How can a binder grip a surface where greasy side chains lie among charged ones and exposed backbone? It has to cover the nonpolar parts without stranding polar groups away from water. A nanobody faces this problem on the strands and nearby loops of a spore cortex-lytic protein from Oscillospiraceae.

Target sequence: MAATGTILTRVFTSRAQIPVAGATVAFTQRSTEGRHTLLALRVTDANGRTQPVRVGTPDPSASESSGTAEPFAVCDIWVESPGYELLVVENVQIFPNTQTLQELELIPLPEQSATLLPEDPVNVPPQNL

Starting nanobody: QVQLVETGGGLVQTGGSLRLSCKASGRTDSIHIMGWFRQAPGKERDFVAKIFWDVGDTTYADSVKGRFTISRDNASNMVYLLMNNLKPEDTAVYYCAAMVDFKFLSLRPSNADYWGQGTQVTVSS

All structures and binding outcomes here are computed, with no experiment behind them. Numbering runs sequentially along each chain, not by an antibody scheme. Each mutant is compared with the baseline, the best design so far.

Could Val55→Ala, Lys103→Gly and Leu105→Tyr weaken the interaction? In CDR2, Val55 rests on target Leu38 and Leu41. In CDR3, Lys103 grazes target Trp78 and Leu86, while Leu105 covers Thr24, Ala26, Trp78 and Glu80, with a backbone hydrogen bond to Glu80.

Prediction: Yes, it likely weakens greatly, and no reliable pose emerges. Tyrosine may be too bulky for the leucine's niche, though any of the three could be responsible.

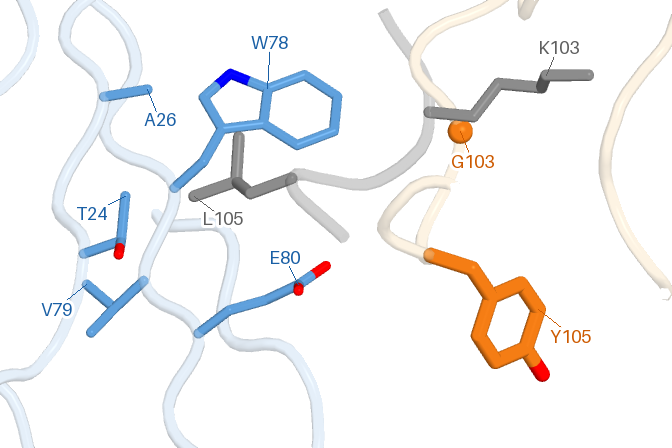
Leu105→Tyr and Lys103→Gly laid onto the earlier pose, with old side chains gray, new ones orange, and target residues, including Trp78 and Glu80, blue. Here and below, any dashes link polar atoms that lie close in one sampled model; the discussion ignores those that don't recur across predictions.

Would one anticipate poorer binding from Arg27→Glu and Leu105→Ala? Arg27, in CDR1, lies near the like-charged target Arg35, and Leu105 sits against the target's strands.

Prediction: Yes, weaker binding is anticipated, with no dependable pose. Reversing the charge should suit Arg35, so the lost leucine bulk is the likelier cause.

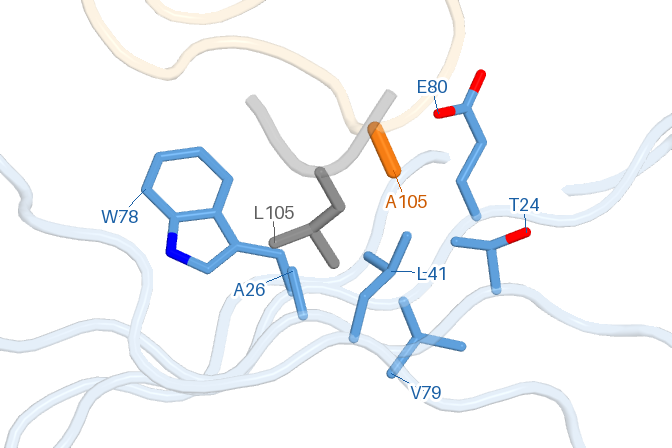
Leu105→Ala with target Thr24, Ala26, Trp78 and Glu80.

How do His32→Asp in CDR1 and Thr58→Pro in CDR2 look for binding? His32 brushes target His36, and Thr58 has no lasting contact.

Prediction: Unremarkable, with binding about unchanged, so the baseline stays. Asp32 still skims His36. Binder Asp54 gains a hydrogen bond to the backbone of target Leu38 while Phe102 leaves that residue, perhaps an even trade.

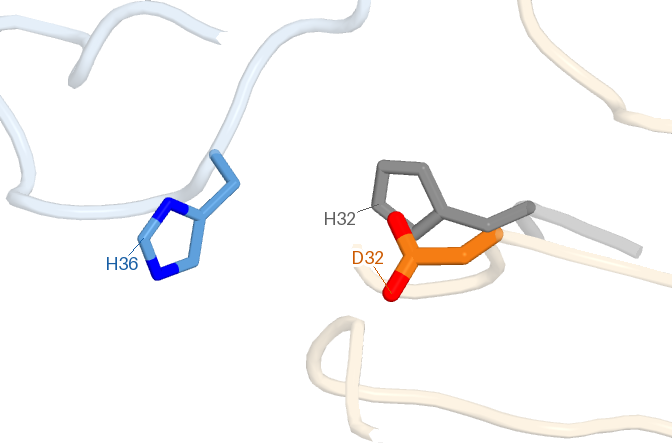
His32→Asp with target His36.

Is the mutant with Asp57→Tyr and Phe102→Arg a stronger or weaker binder than the baseline? Asp57 lies on target Leu41, and Phe102, in CDR3, spans target Ala26, Thr28, His36, Leu38 and Trp78.

Prediction: Much weaker, without a trustworthy pose. Arginine may bury a charge on a largely nonpolar patch, or tyrosine may crowd CDR2.

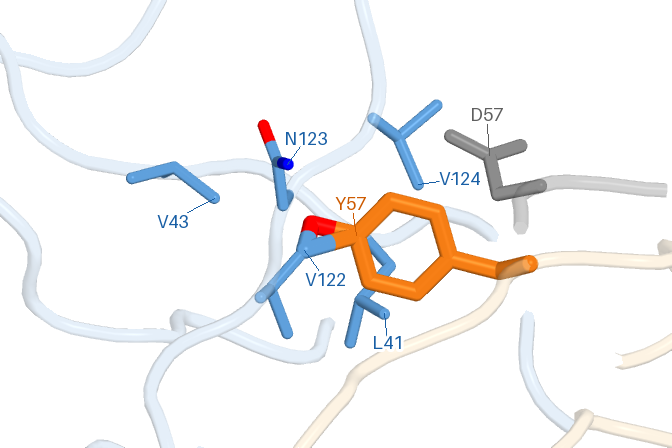
Asp57→Tyr with target Leu41, Val43 and Val122.

Could Val55→Ile and Phe104→Gln weaken the interaction? Val55 meets target Leu38 and Leu41, while Phe104 leans on target Leu86.

Prediction: Unlikely; they should strengthen it, and both enter the baseline. In a shifted pose, Ile55 also reaches target Ala40, Asp54 bonds to the Leu38 backbone, and Gln104 only grazes Glu80 and Leu86. Isoleucine's extra carbon plausibly improves the fit.

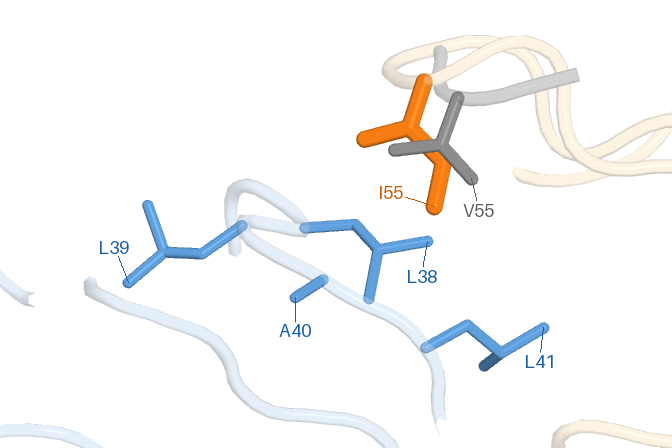
Val55→Ile with target Leu38, Leu39, Ala40 and Leu41.

Would one anticipate poorer binding from His32→Ser and Phe102→Leu? His32 now has no stable contact, while Phe102 covers target Thr28, His36, Leu38 and Trp78.

Prediction: No; one would anticipate better binding, and both changes are kept. Leu102 retains only Trp78, and binder Arg108 meets target Glu119. The contacts do not readily explain the gain.

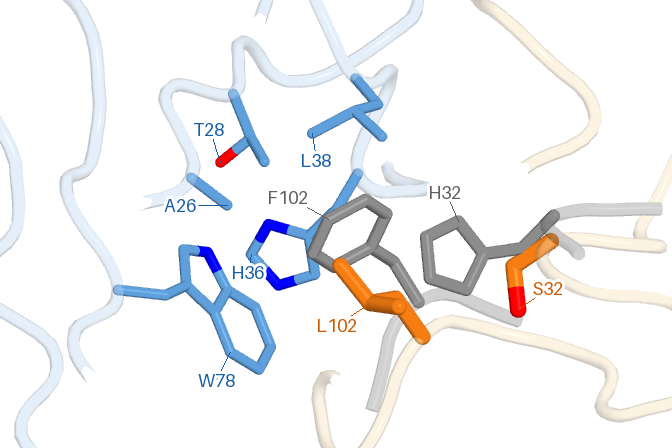
Phe102→Leu and His32→Ser with target His36, Leu38 and Trp78.

How do Phe52→Leu and Gln104→Glu look for binding? Phe52, in CDR2, presses on target Leu38 and Leu41, and Gln104 skims target Trp78 and Glu80.

Prediction: Poor; modelled binding deteriorates. Leu52 keeps both partners, but the pose moves, parting Ile55 from target Leu41 and Arg108 from target Glu119. Glu104 lies close to Glu80, so repulsion probably contributes.

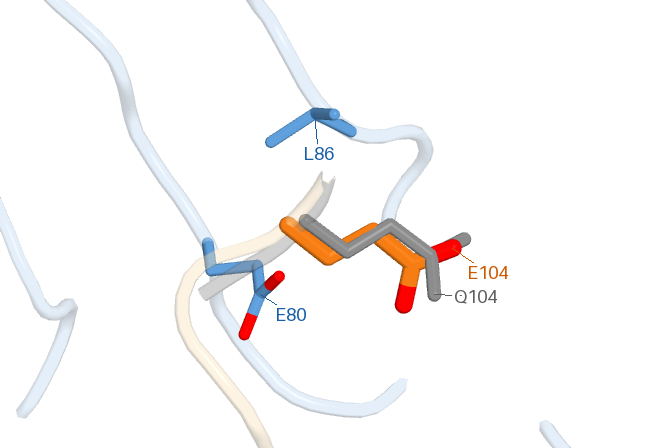
Gln104→Glu with target Glu80 and Leu86.

Do Arg27→Asn, Asp101→Tyr and Leu105→Tyr make a stronger or weaker binder? Arg27 currently has no steady partner, Asp101 in CDR3 brushes target Arg35, and Leu105 occupies its niche by target Trp78.

Prediction: Far weaker, with no convincing pose. Tyrosine at 105 again accompanies a large loss, which suggests limited room without proving it.

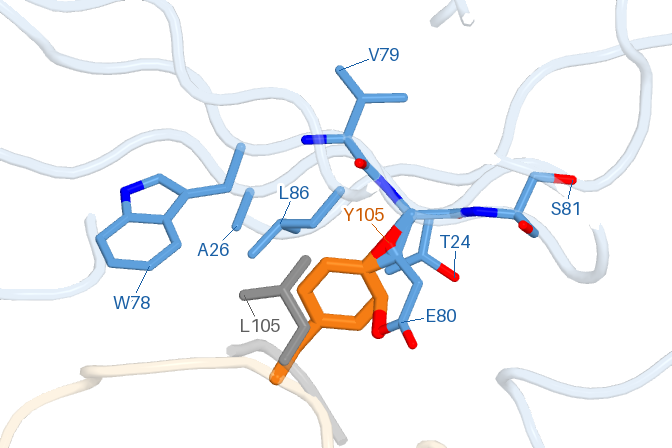
Leu105→Tyr with target Thr24, Ala26, Trp78 and Glu80.

Could Asp101→Phe and Leu102→Phe weaken the interaction? Asp101 lightly touches target Arg35, and Leu102 rests on target Trp78.

Prediction: Yes, they likely weaken it. Phe101 finds no partner, and although Phe102 regains target His36 and Leu38, the pose shifts and framework Phe47 loses target Pro121. Wider contact at one position need not improve the whole interface.

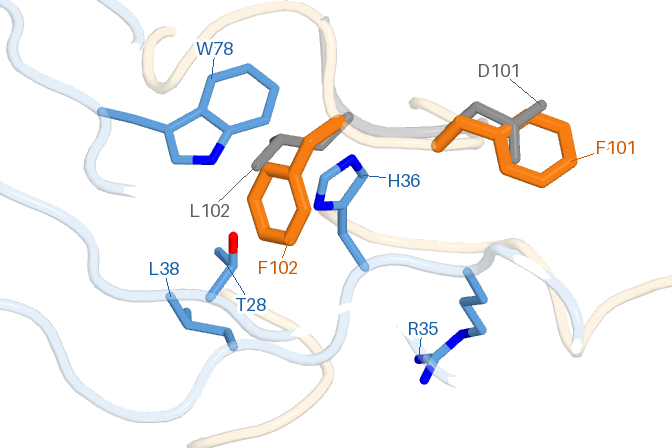
Leu102→Phe and Asp101→Phe with target Arg35, His36, Leu38 and Trp78.

Would one anticipate poorer binding from the CDR3 changes Gln104→Gly, Ser106→Phe and Ser110→Glu? Gln104 grazes target Trp78 and Glu80, Ser106 lies against target Asp120, and Ser110 makes no persistent contact.

Prediction: No; better binding is anticipated, and all three join the baseline. The pose adjusts, with Phe106 covering target Glu80, Ser81, Pro82 and Leu129. Leu105 adds target Val25 and Val79, and Arg108 forms a salt bridge with Glu80. The ring probably buries more surface, while glycine may let the loop settle; Glu110 remains unengaged.

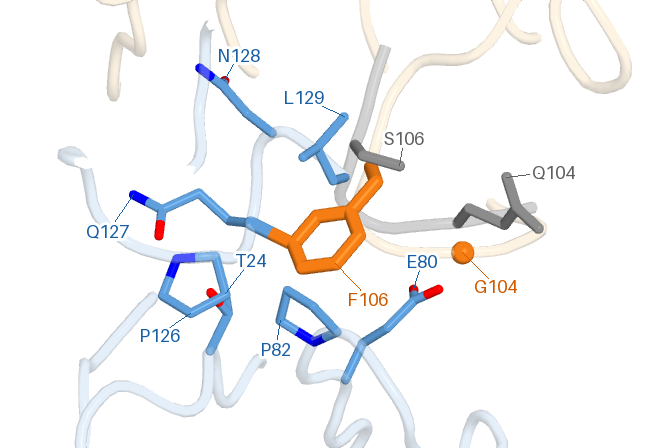
Ser106→Phe and Gln104→Gly with target Glu80, Pro82 and Leu129.

How do Asp101→Glu and Ala112→Val look for binding? Asp101 just reaches target Arg35, while Ala112, also in CDR3, has no regular partner.

Prediction: Unremarkable, with similar binding expected, and neither is kept. Their contacts stay as they were. The shifted pose adds salt bridges from Lys50 to target Glu119 and from Asp54 to target Arg35, perhaps offset by the cost of shedding water.

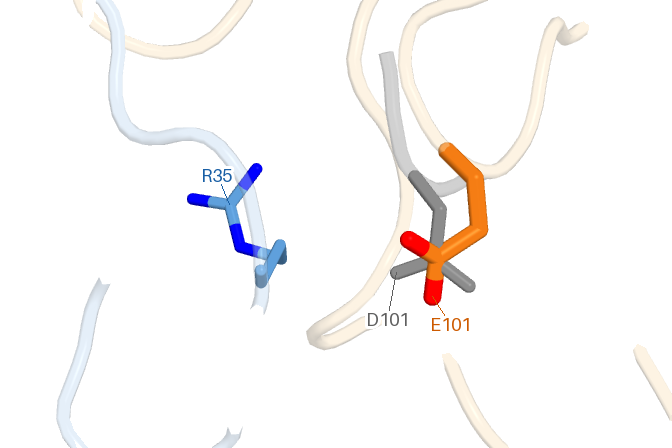
Asp101→Glu with target Arg35.

Is the mutant with Ser30→Gln and Thr59→Lys stronger or weaker than the baseline? Ser30, in CDR1, skims target Arg35, and Thr59, in CDR2, sits on target Asn128.

Prediction: Neither, about on par, so the baseline stands. Lys59 loses its contact, but Ile31 gains a backbone hydrogen bond to target Arg35 and Lys50 pairs with target Glu119, possibly compensating.

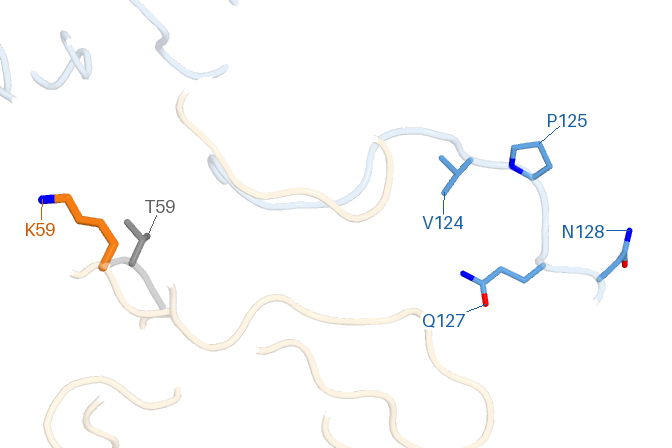
Thr59→Lys with target Gln127 and Asn128.

Could Thr59→Leu and Lys103→Met weaken the interaction? Thr59 contacts target Asn128, and Lys103 only brushes target Trp78 and Leu86.

Prediction: Yes, likely by a wide margin, and the pose becomes uncertain. Position 59 has tolerated lysine, which casts suspicion on the change at 103, though such light contacts do not explain the loss.

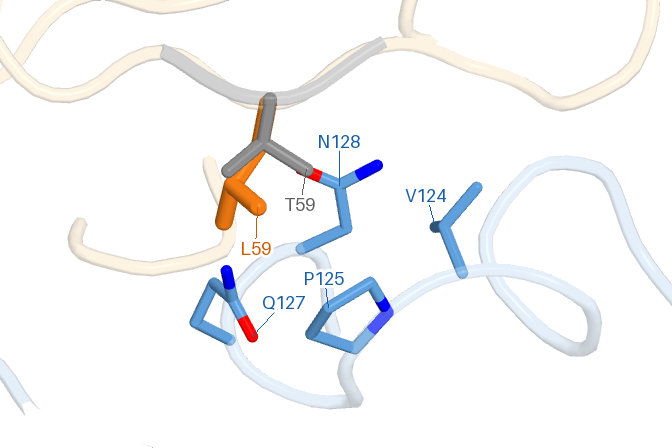
Thr59→Leu laid onto the earlier pose, with target Gln127 and Asn128.

Would one anticipate poorer binding from Phe52→His and Phe106→Thr? Phe52 covers target Leu38 and Leu41, and Phe106 spans target Glu80 to Pro82, plus Leu129.

Prediction: Yes, much weaker binding is anticipated. His52 keeps both leucines in an altered pose. Thr106 hydrogen-bonds to Glu80 and meets target Asp120 but gives up Ser81, Pro82 and Leu129, while Leu105 loses target Val79. The new bond seemingly cannot replace the nonpolar surface of two phenyl rings.

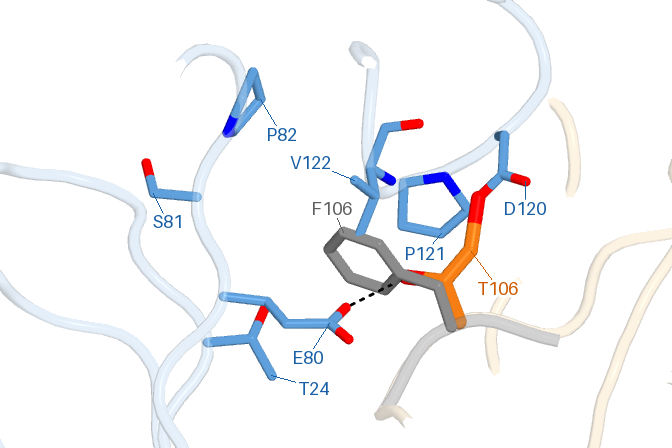
Phe106→Thr with target Glu80, Pro82 and Asp120.

How do Asp54→Asn, Asp57→Asn and Arg108→His look for binding? Asp54 touches target Leu38 and bonds to its backbone, Asp57 meets target Leu41, and Arg108 pairs with target Glu80 while resting on Leu129.

Prediction: Poor; binding is expected to deteriorate. The asparagines preserve the hydrogen bond and the Leu41 contact, but His108 disengages and Ile55 slips off target Ala40. Histidine is shorter and mostly neutral, making the lost salt bridge a likely cause.

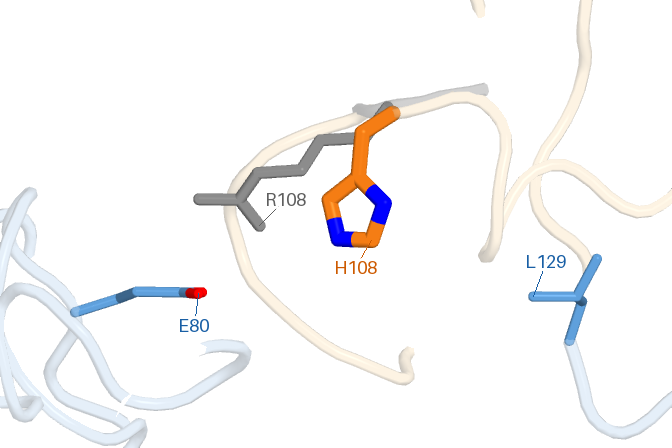
Arg108→His with target Glu80 and Leu129.

Do Asp29→Phe and Lys103→Trp make a stronger or weaker binder? Asp29, in CDR1, forms a salt bridge with target Arg35, and Lys103 grazes target Trp78 and Leu86.

Prediction: Far weaker, with no settled pose. Phenylalanine cannot keep the charge pair, and tryptophan may disturb CDR3; the two effects cannot be separated.

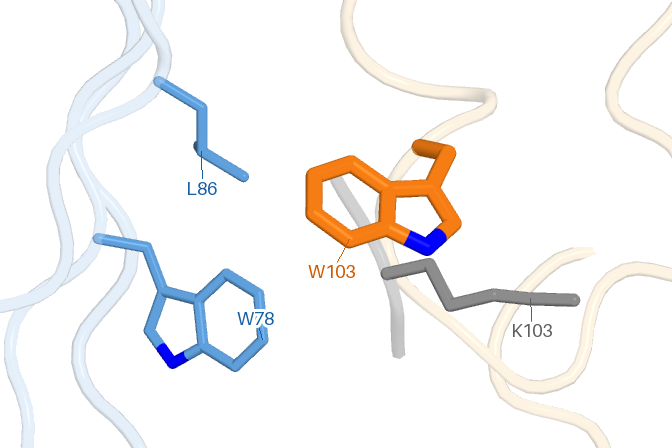
Lys103→Trp laid onto the earlier pose, with target Trp78 and Leu86.

The best design overall carries His32→Ser, Val55→Ile, Phe102→Leu, Phe104→Gly, Ser106→Phe and Ser110→Glu. It is predicted to bind far better than the start, through a confidently modelled interface.

Final sequence: QVQLVETGGGLVQTGGSLRLSCKASGRTDSISIMGWFRQAPGKERDFVAKIFWDIGDTTYADSVKGRFTISRDNASNMVYLLMNNLKPEDTAVYYCAAMVDLKGLFLRPENADYWGQGTQVTVSS

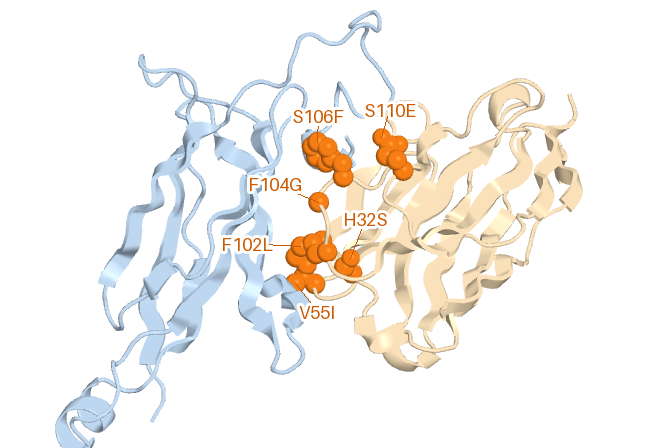
The final complex, with the target pale blue, the binder pale orange and side chains that differ from the start as orange spheres.

Against this target, the predictions favor well-sized nonpolar side chains in two regions. In CDR3, Leu105 nestles against target Thr24 to Ala26 and Trp78 to Glu80, flanked by Leu102 on Trp78 and an aromatic Phe106 on Pro82 and Leu129, while position 104 can be small. In CDR2, Phe52 and Ile55 cover target Leu38 and Leu41. Polar partners complete the interface: binder Asp29 for Arg35, Asp54 for the Leu38 backbone and Arg108 for Glu80.

The predictions disfavor tyrosine or alanine at 105, arginine at 102, an acid at 104 beside target Glu80, smaller side chains at 52 and 106, and loss of either salt bridge. They also favor leaving Lys103 alone, despite its slight contact. Because every mutant combines changes, each of these single-position preferences remains an inference.